Antibody Fv variants against Escherichia coli AriR

The starting design is an antibody Fv that sits against a largely helical surface of the Escherichia coli regulatory protein AriR, holding it mostly with the heavy-chain loops CDR-H2 and CDR-H3. All structures and binding outcomes here come from a structure prediction model, and none is measured.

Target sequence: MLEDTTIHNAITDKALSSYFRSSGNLLEEESAVLGQAVTNLMLSGDNVNNKNIILSLIHSLETTNDILKADVIRKTLEIVLRYTADDM

Starting design: VH: EVQLVQSGAEVKKPGESLKISCKGSGYNLTNYFMGWVRQMPGKGLEWMGYIWTLVDYIRYSEKFKVQVTISADKSISTAYLQWSSLKASDTAMYYCARAYWRTGYVQPFDVWGQGTLVTVSS VL: DIVMTQTPLSLSVTPGQPASISCRSSQSLDDSDGSAYLHWYLQKPGQSPQLLIYEGSNRFSGVPDRFSGSGSGTDFTLKISRVEAEDVGVYYCMQTFQAPLTFGQGTKVEIK

Predicted complex (target, then binder):
């Protein structure tokens, strides 16, 4: 289990990390979903950048049978997409 | 103006390989899914899969998963559909089409290529 | 997989008369906010499909107002208030609620 501080420090996009921290209880479920994605990336040795987070969330969305969890994953995904530039 | 221009019609024999292309212009390819849709002669539309180049995400329809490969080259705004070994049953029209992502869902295909007719016969 | 079932599969219409096409899905296409991820396409003879209606009832840019979509959950309808010669072709419903994306079988509309 990774600590909350460790998860936030691992996220490369500091504006994204700051947004989730500053949201308090409003995004509690979304922050938990993000934290699990970040944890999974760290454990696999992958870079914790927005594109890998998006991919991790898409895979989670595809494997869940829980419609409420799927909604939380979708909301989390939309937030990460807001912080993901299309200027590659 | 947004356009999807597909490679030209193909006449092939069973067992041959084939790679057809779909070149997008007038928009940033990485912000959209590029889907592939098959239409067998006289039949309906079948979704084959899509690629989202922002994250190199590819999803296949289970029916097509082992039969084709979907790929893209971002540097030339081009998506590809590829067979390693064609069968006569692969004779069909193949369309590319783009979709964007919003609200956590893939949006409907809003721009379509002109189609690539693939004919596979002895 | 979400199965999309269209009825009728073929429709002959006198010019100027209304037409109605039904699409039924094997599960609800509504998200938690009530938006439906059901869309309608027209494929005119010899052409690529074109988007008519998205999210159940929204007309795509440039689509005449004689086309309207309605429905929610598992039951959706496309209506053409007065069919014109240019409306001939095959109409497909399609869902983007979840992968795999699936189309209905198509409804061929002809002028009588």
């Amino acid at each position: 289990m990774l600590e909350d501080t460790t998860i936030h420090n691992a996220i490369t996009d500091k504006a994204l990390s700051s947004y989730f921290r500053s949201s308090g209880n409003l995004l509690e479920e979304e922050s938990a979903v993000l934290g699990q994605a970040v944890t999974n990336l760290m454990l696999s040795g992958d870079n914790v950048n927005n594109k890998n987070i998006i991919l991790s969330l898409i895979h989670s969305l595809e494997t869940t049978n829980d419609i409420l969890k799927a909604d939380v994953i979708r909301k989390t995904l939309e937030i990460v997409l807001r912080y993901t530039a299309d200027d590659m | 103006e947004v356009q999807l221009v597909q490679s030209g019609a193909e006449v092939k024999k069973p067992g041959e390989s084939l790679k057809i292309s779909c070149k997008g212009s007038g928009y940033n390819l990485t912000n959209y899914f590029m889907g592939w849709v098959r239409q067998m002669p006289g039949k309906g539309l079948e979704w084959m899969g899509y690629i989202w180049t922002l994250v190199d995400y590819i999803r296949y329809s289970e029916k097509f998963k082992v039969q084709v490969t979907i790929s893209a080259d971002k540097s030339i705004s081009t998506a590809y559909l590829q067979w390693s070994s064609l069968k006569a049953s692969d004779t069909a029209m193949y369309y590319c089409a783009r979709a964007y992502w919003r609200t956590g869902y893939v949006q409907p295909f809003d721009v379509w290529g002109q189609g690539t007719l693939v004919t596979v016969s002895s | 997989d979400i199965v999309m079932t269209q009825t009728p599969l073929s429709l002959s219409v006198t010019p100027g008369q209304p037409a109605s096409i039904s699409c039924r899905s094997s599960q609800s296409l509504d998200d938690s906010d009530g938006s439906a991820y059901l869309h309608w396409y027209l494929q005119k003879p010899g052409q690529s499909p074109q988007l008519l209606i998205y999210e159940g009832s929204n007309r795509f840019s440039g689509v005449p107002d004689r086309f309207s979509g309605s429905g929610s959950g598992t039951d959706f309808t496309l209506k053409i208030s007065r069919v014109e010669a240019e409306d001939v072709g095959v109409y497909y419903c399609m869902q983007t609620f979840q992968a795999p994306l699936t189309f209905g079988q198509g409804t061929k509309v002809e002028i009588k």

Binder residues carry the prefix H: for the heavy chain or L: for the light chain, and residues without a prefix belong to the target. Numbering runs sequentially along each chain and follows no antibody scheme.

In CDR-H2, H:Trp52 lies against Ile54, Ile58 and Leu81, H:Leu54 meets Thr84, and H:Val55 rests on Lys51 and Ile54. H:Tyr57 spans Leu55, Ile58, His59 and Glu62 and hydrogen bonds to Glu62, which also forms a salt bridge with H:Arg59. In CDR-H3, H:Trp101 covers Leu77 and Leu81, the backbones of H:Thr103 and H:Gly104 hydrogen bond to Glu78 and Arg74 respectively, and H:Tyr105 both leans on Arg74 and hydrogen bonds to it. The light chain adds a hydrogen bond from L:Ser32 to Asp71. Each step makes its swaps in the current lead, initially this design, and is compared with that lead.

1. H:Y57R/H:Y105E is strongly disfavored by the calculation. The Fv can no longer be placed reliably on the target, so only the old contacts offer an explanation. Arginine could in principle pair with Glu62, and glutamate with Arg74, but the swaps remove the rings that lay against Leu55 and Ile58 on one side and Arg74 on the other. Complementary charge seems a poor substitute for aromatic packing in at least one of these places. The starting design stays the lead.

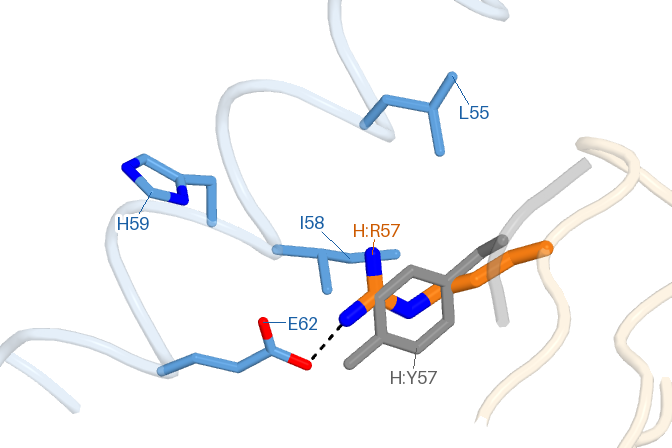
H:Y57R is shown with Leu55, Ile58, His59 and Glu62, with the old side chain in gray, the new one in orange and target residues in blue. The close-ups each come from a single predicted structure, whose polar contacts are dashed; the text goes by what most predictions agree on, which may be fewer bonds.

2. H:T103G leaves predicted binding about the same. The hydrogen bond to Glu78 comes from the backbone and survives with glycine, which suggests that the threonine side chain adds little. Elsewhere, H:Asn28 and H:Asn31 gain hydrogen bonds to Asp87, while H:Trp101 loses Leu77 and H:Gly104 loses its bond to Arg74. The swap is not kept.

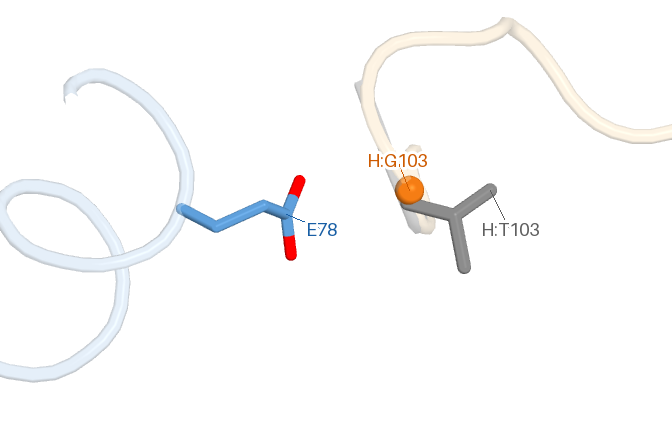
H:T103G is shown beside Glu78 of the target.

3. With H:W52M, computed binding goes down sharply. The tryptophan lay across the hydrophobic patch of Ile54, Ile58 and Leu81, and the methionine variant yields no trustworthy arrangement of the complex. Methionine is also nonpolar, but its thin, flexible chain probably cannot cover the patch as the broad indole ring does. H:Trp52 stays.

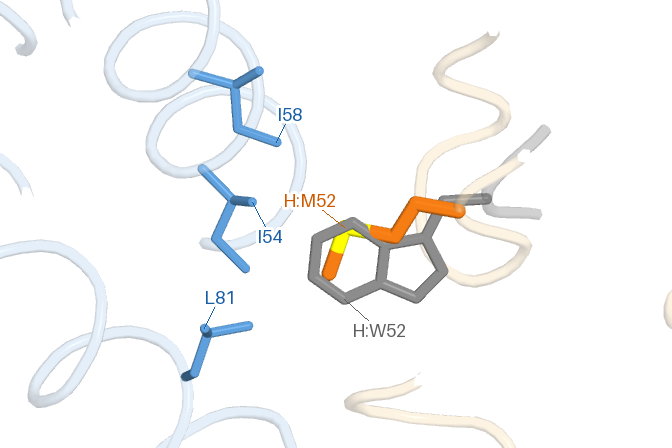
H:W52M is shown with Ile54, Ile58 and Leu81.

4. H:T103L/L:S32L gives a better predicted binder. H:Leu103 keeps the backbone hydrogen bond to Glu78. In CDR-L1, L:Leu32 gives up the serine's hydrogen bond to Asp71 and instead nestles against Ile67, Leu68 and Asp71. Covering that partly nonpolar surface is a plausible source of the gain, but neither swap is tried alone, so the credit belongs to the pair. Both pass into the current lead.

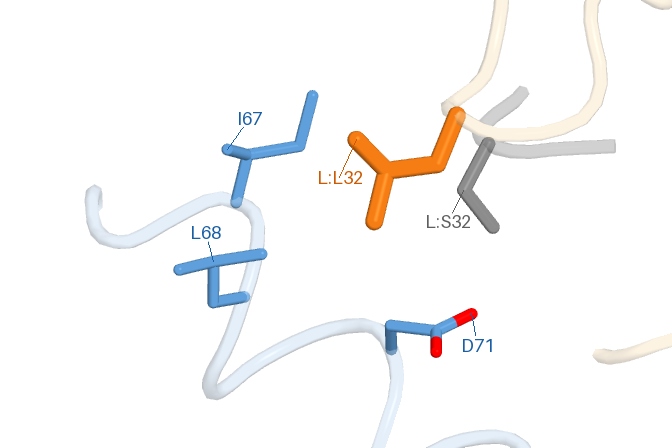
L:S32L is shown with Ile67, Leu68 and Asp71.

5. H:N28T/H:M34I ranks about level with the current lead. Neither CDR-H1 residue has a lasting target contact beforehand; afterwards H:Thr28 just grazes Asp86 and H:Ile34 still has none. H:Thr30 and the backbone of H:Asn31 gain hydrogen bonds to Asp86, while H:Gly104 loses its bond to Arg74 and L:Leu32 slips off Leu68. These shifts may offset each other, and neither swap is carried forward.

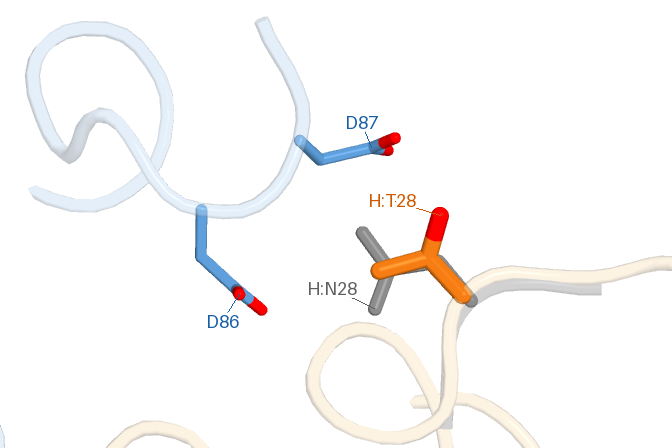
H:N28T is shown near Asp86 and Asp87.

6. H:W101M makes no appreciable difference to computed binding. Methionine reaches Leu77 and Leu81 just as the tryptophan did, so this CDR-H3 position appears to accept a nonpolar side chain without a ring. H:Thr30 and H:Asn31 also come against Met88, and H:Trp52 against Ile54, with no evident benefit. The current lead keeps H:Trp101.

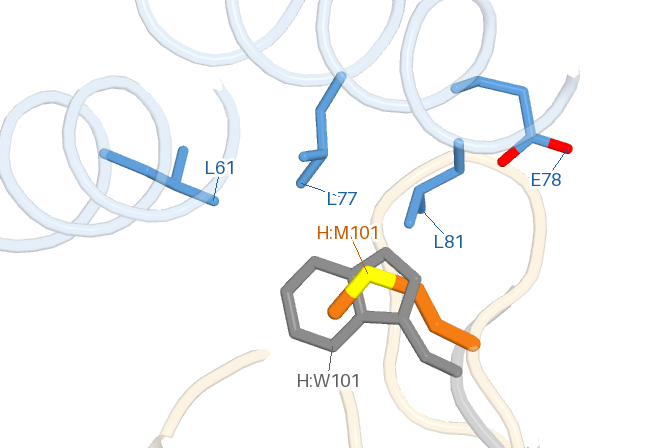
H:W101M is shown with Leu61, Leu77, Glu78 and Leu81.

7. Predicted binding is stronger with H:Y100I. Neither tyrosine nor isoleucine holds a steady contact with the target from this CDR-H3 position, so direct contacts do not explain the result. The neighboring H:Trp101 now reaches Leu61, which hints at an indirect effect on how the loop sits. H:Ile100 joins the current lead.

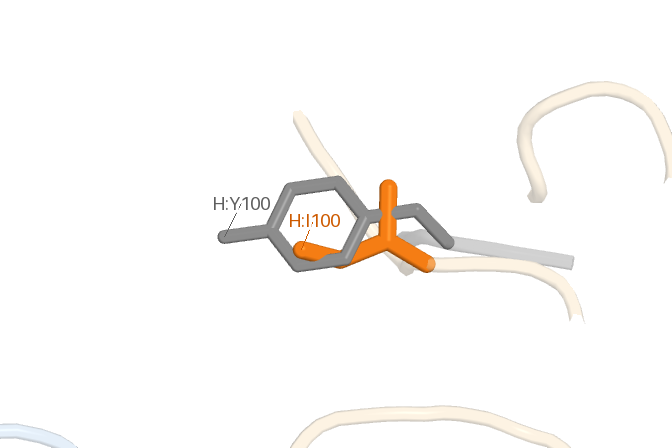
H:Y100I is shown with no target residue close enough to be drawn.

8. H:W52I ranks far lower than the current lead. The tryptophan was resting on Ile58 and Leu81, and with isoleucine the model finds no dependable placement for the Fv. A branched aliphatic side chain thus fares much like the flexible methionine of step 3. Together they suggest that this patch needs the size and flat shape of tryptophan as well as its hydrophobicity. The swap is dropped.

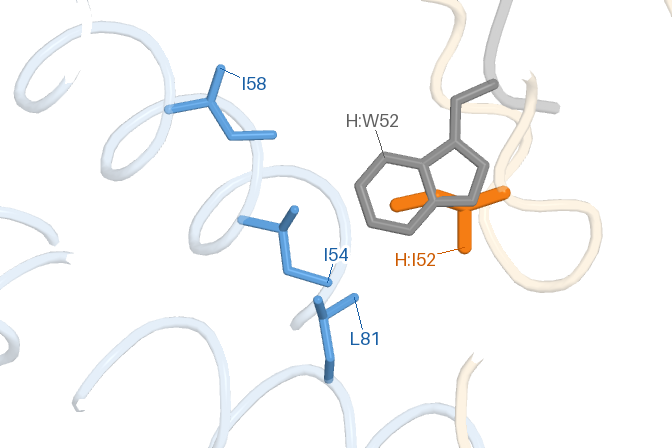
H:W52I is shown with Ile54, Ile58 and Leu81.

9. H:L54N makes a much poorer predicted binder. The leucine sat against Thr84, whereas the asparagine only brushes Met88. H:Asp56 also stops packing against Lys51 and H:Trp101 leaves Leu61, and new contacts from H:Thr30 to Asp86 and from H:Val55 to Met88 do not make up the difference. A polar amide in place of a nonpolar side chain may unsettle the seating of CDR-H2. H:Leu54 is retained.

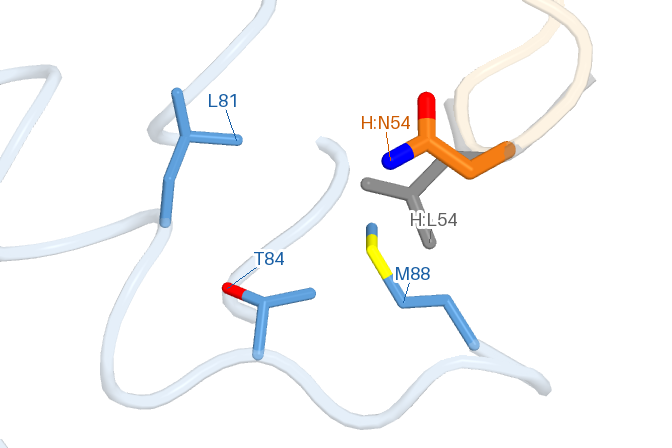
H:L54N is shown with Leu81, Thr84 and Met88.

10. Computed binding falls steeply with H:Y57K/L:L32W. The complex is too uncertain for new contacts to be read. Lysine removes the ring that lay on Leu55 and Ile58 and the hydroxyl that bonded to Glu62, while tryptophan may be too bulky where L:Leu32 met Ile67 and Asp71. As in step 1, a positive residue replacing H:Tyr57 accompanies a large loss, though each time a second swap could be responsible. Neither swap is kept.

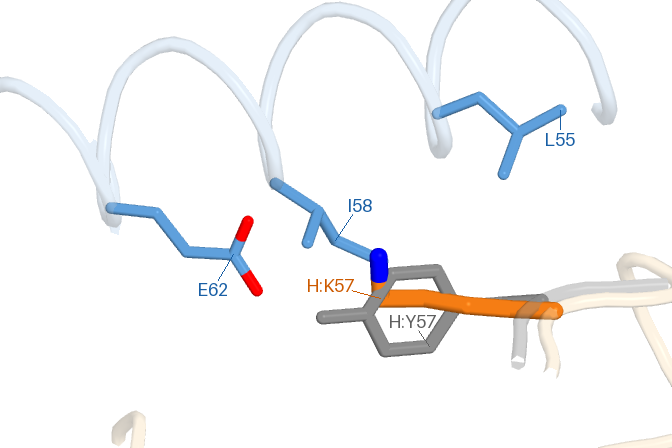
H:Y57K is shown with Leu55, Ile58 and Glu62.

11. H:D56S is disfavored by the calculation. In the current lead, this CDR-H2 aspartate lies against Lys51 and forms a salt bridge with it, while the short, neutral serine makes no persistent contact. H:Tyr105 also loses its hydrogen bond to Arg74, although H:Asn28 and H:Asn31 pick up contacts around Ala85 and Asp86. Losing the pairing with Lys51 is the likeliest cost, and H:Asp56 stays.

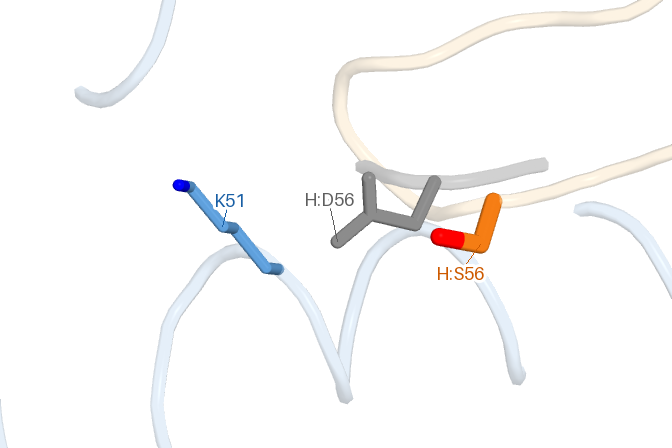
H:D56S is shown beside Lys51.

12. H:W101M, now made in the lead that carries H:Ile100, ranks higher. Here the tryptophan touches Leu61 and Leu81, and the methionine settles on Leu77 and Leu81. The same swap was neutral in step 6, and the two backgrounds differ only by H:Y100I, so its predicted value depends on that neighbor. Perhaps isoleucine positions the loop so that a slimmer, flexible side chain fits these leucines better. H:Met101 enters the current lead.

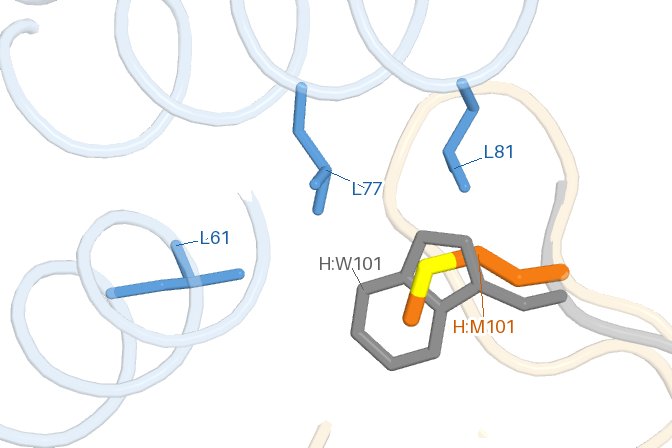
H:W101M is shown with Leu61, Leu77 and Leu81.

13. Predicted binding is weaker with H:D56E/H:R59Y. H:Glu56 keeps a salt bridge to Lys51 but lacks the aspartate's close packing. H:Tyr59 makes only glancing contact with Glu62, where the arginine both packed and paired its charge. Either change could account for the loss, which comes despite added contacts with Thr84, Ala85 and Met88 elsewhere. The lead is unchanged.

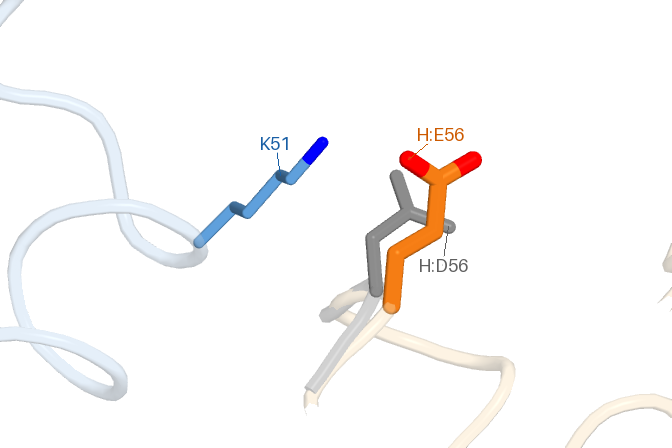
H:D56E is shown beside Lys51.

14. H:D56E alone also ranks lower. This time the glutamate has no stable contact with the target, and the salt bridge is gone. H:Leu54 moves against Lys51, and H:Asn28 and H:Asn31 bond to the backbone of Asp86 and Asp87, without rescuing the variant. Since the charge is conserved, the extra methylene probably spoils the fit. Read with step 11, this suggests that both the charge and the length of aspartate matter, and the swap is not kept.

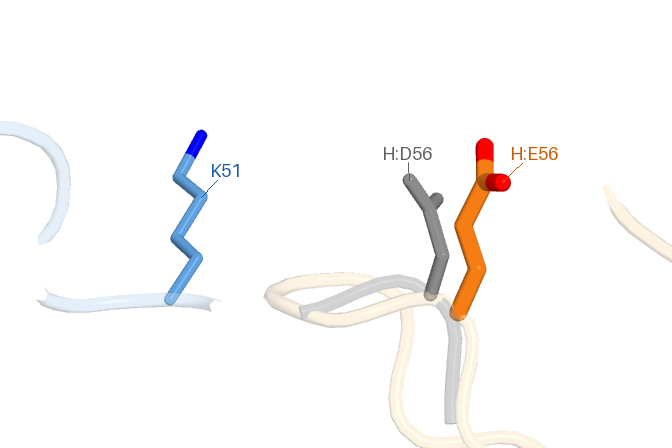
H:D56E is shown with Lys51 of the target.

The best design of the series is the lead from step 12, which carries H:Y100I/H:W101M/H:T103L/L:S32L. It ranks far higher than the starting design, and its interface is predicted with moderate confidence.

Final design: VH: EVQLVQSGAEVKKPGESLKISCKGSGYNLTNYFMGWVRQMPGKGLEWMGYIWTLVDYIRYSEKFKVQVTISADKSISTAYLQWSSLKASDTAMYYCARAIMRLGYVQPFDVWGQGTLVTVSS VL: DIVMTQTPLSLSVTPGQPASISCRSSQSLDDLDGSAYLHWYLQKPGQSPQLLIYEGSNRFSGVPDRFSGSGSGTDFTLKISRVEAEDVGVYYCMQTFQAPLTFGQGTKVEIK

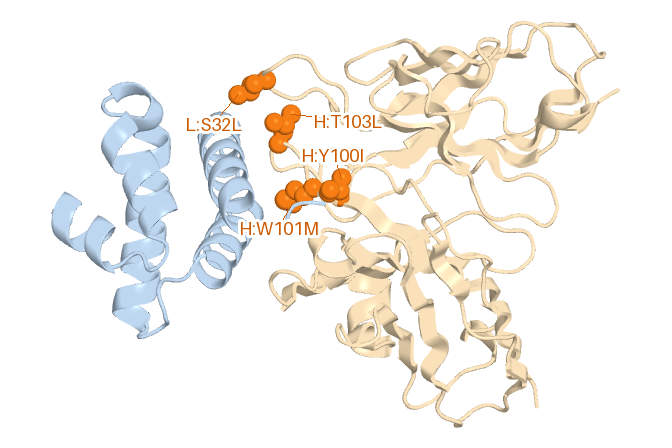
The whole final complex is shown with the target in pale blue, the binder in pale orange and the side chains that differ from the start as orange spheres.

Against AriR, the predictions favor a CDR-H2 with an aromatic center and charged flanks. H:Trp52 covers Ile58 and Leu81, and H:Tyr57 covers Leu55 and Ile58 while bonding to Glu62. Beside them, the short acid H:Asp56 pairs with Lys51 and the base H:Arg59 with Glu62. H:Val55 adds nonpolar contact, and H:Leu54 is much preferred to asparagine, although it has no steady contact in the final model.

In CDR-H3, the favored combination is H:Ile100 next to a flexible, nonpolar H:Met101 on Leu77 and Leu81. H:Leu103 and H:Gly104 offer backbone hydrogen bonds to Glu78 and Arg74, and H:Tyr105 lies against Arg74. L:Leu32, favored together with H:Leu103, extends the nonpolar contact to Ile67 and Leu68.

The predictions argue against replacing H:Trp52 with a smaller hydrophobic residue and against neutralizing or lengthening H:Asp56. On the evidence of paired swaps only, they also disfavor trading the interface tyrosines for charged residues or giving up H:Arg59. Extra contacts between CDR-H1 and the target loop from Ala85 to Met88 appear in several variants that rank no higher, so they are a poor guide to stronger predicted binding.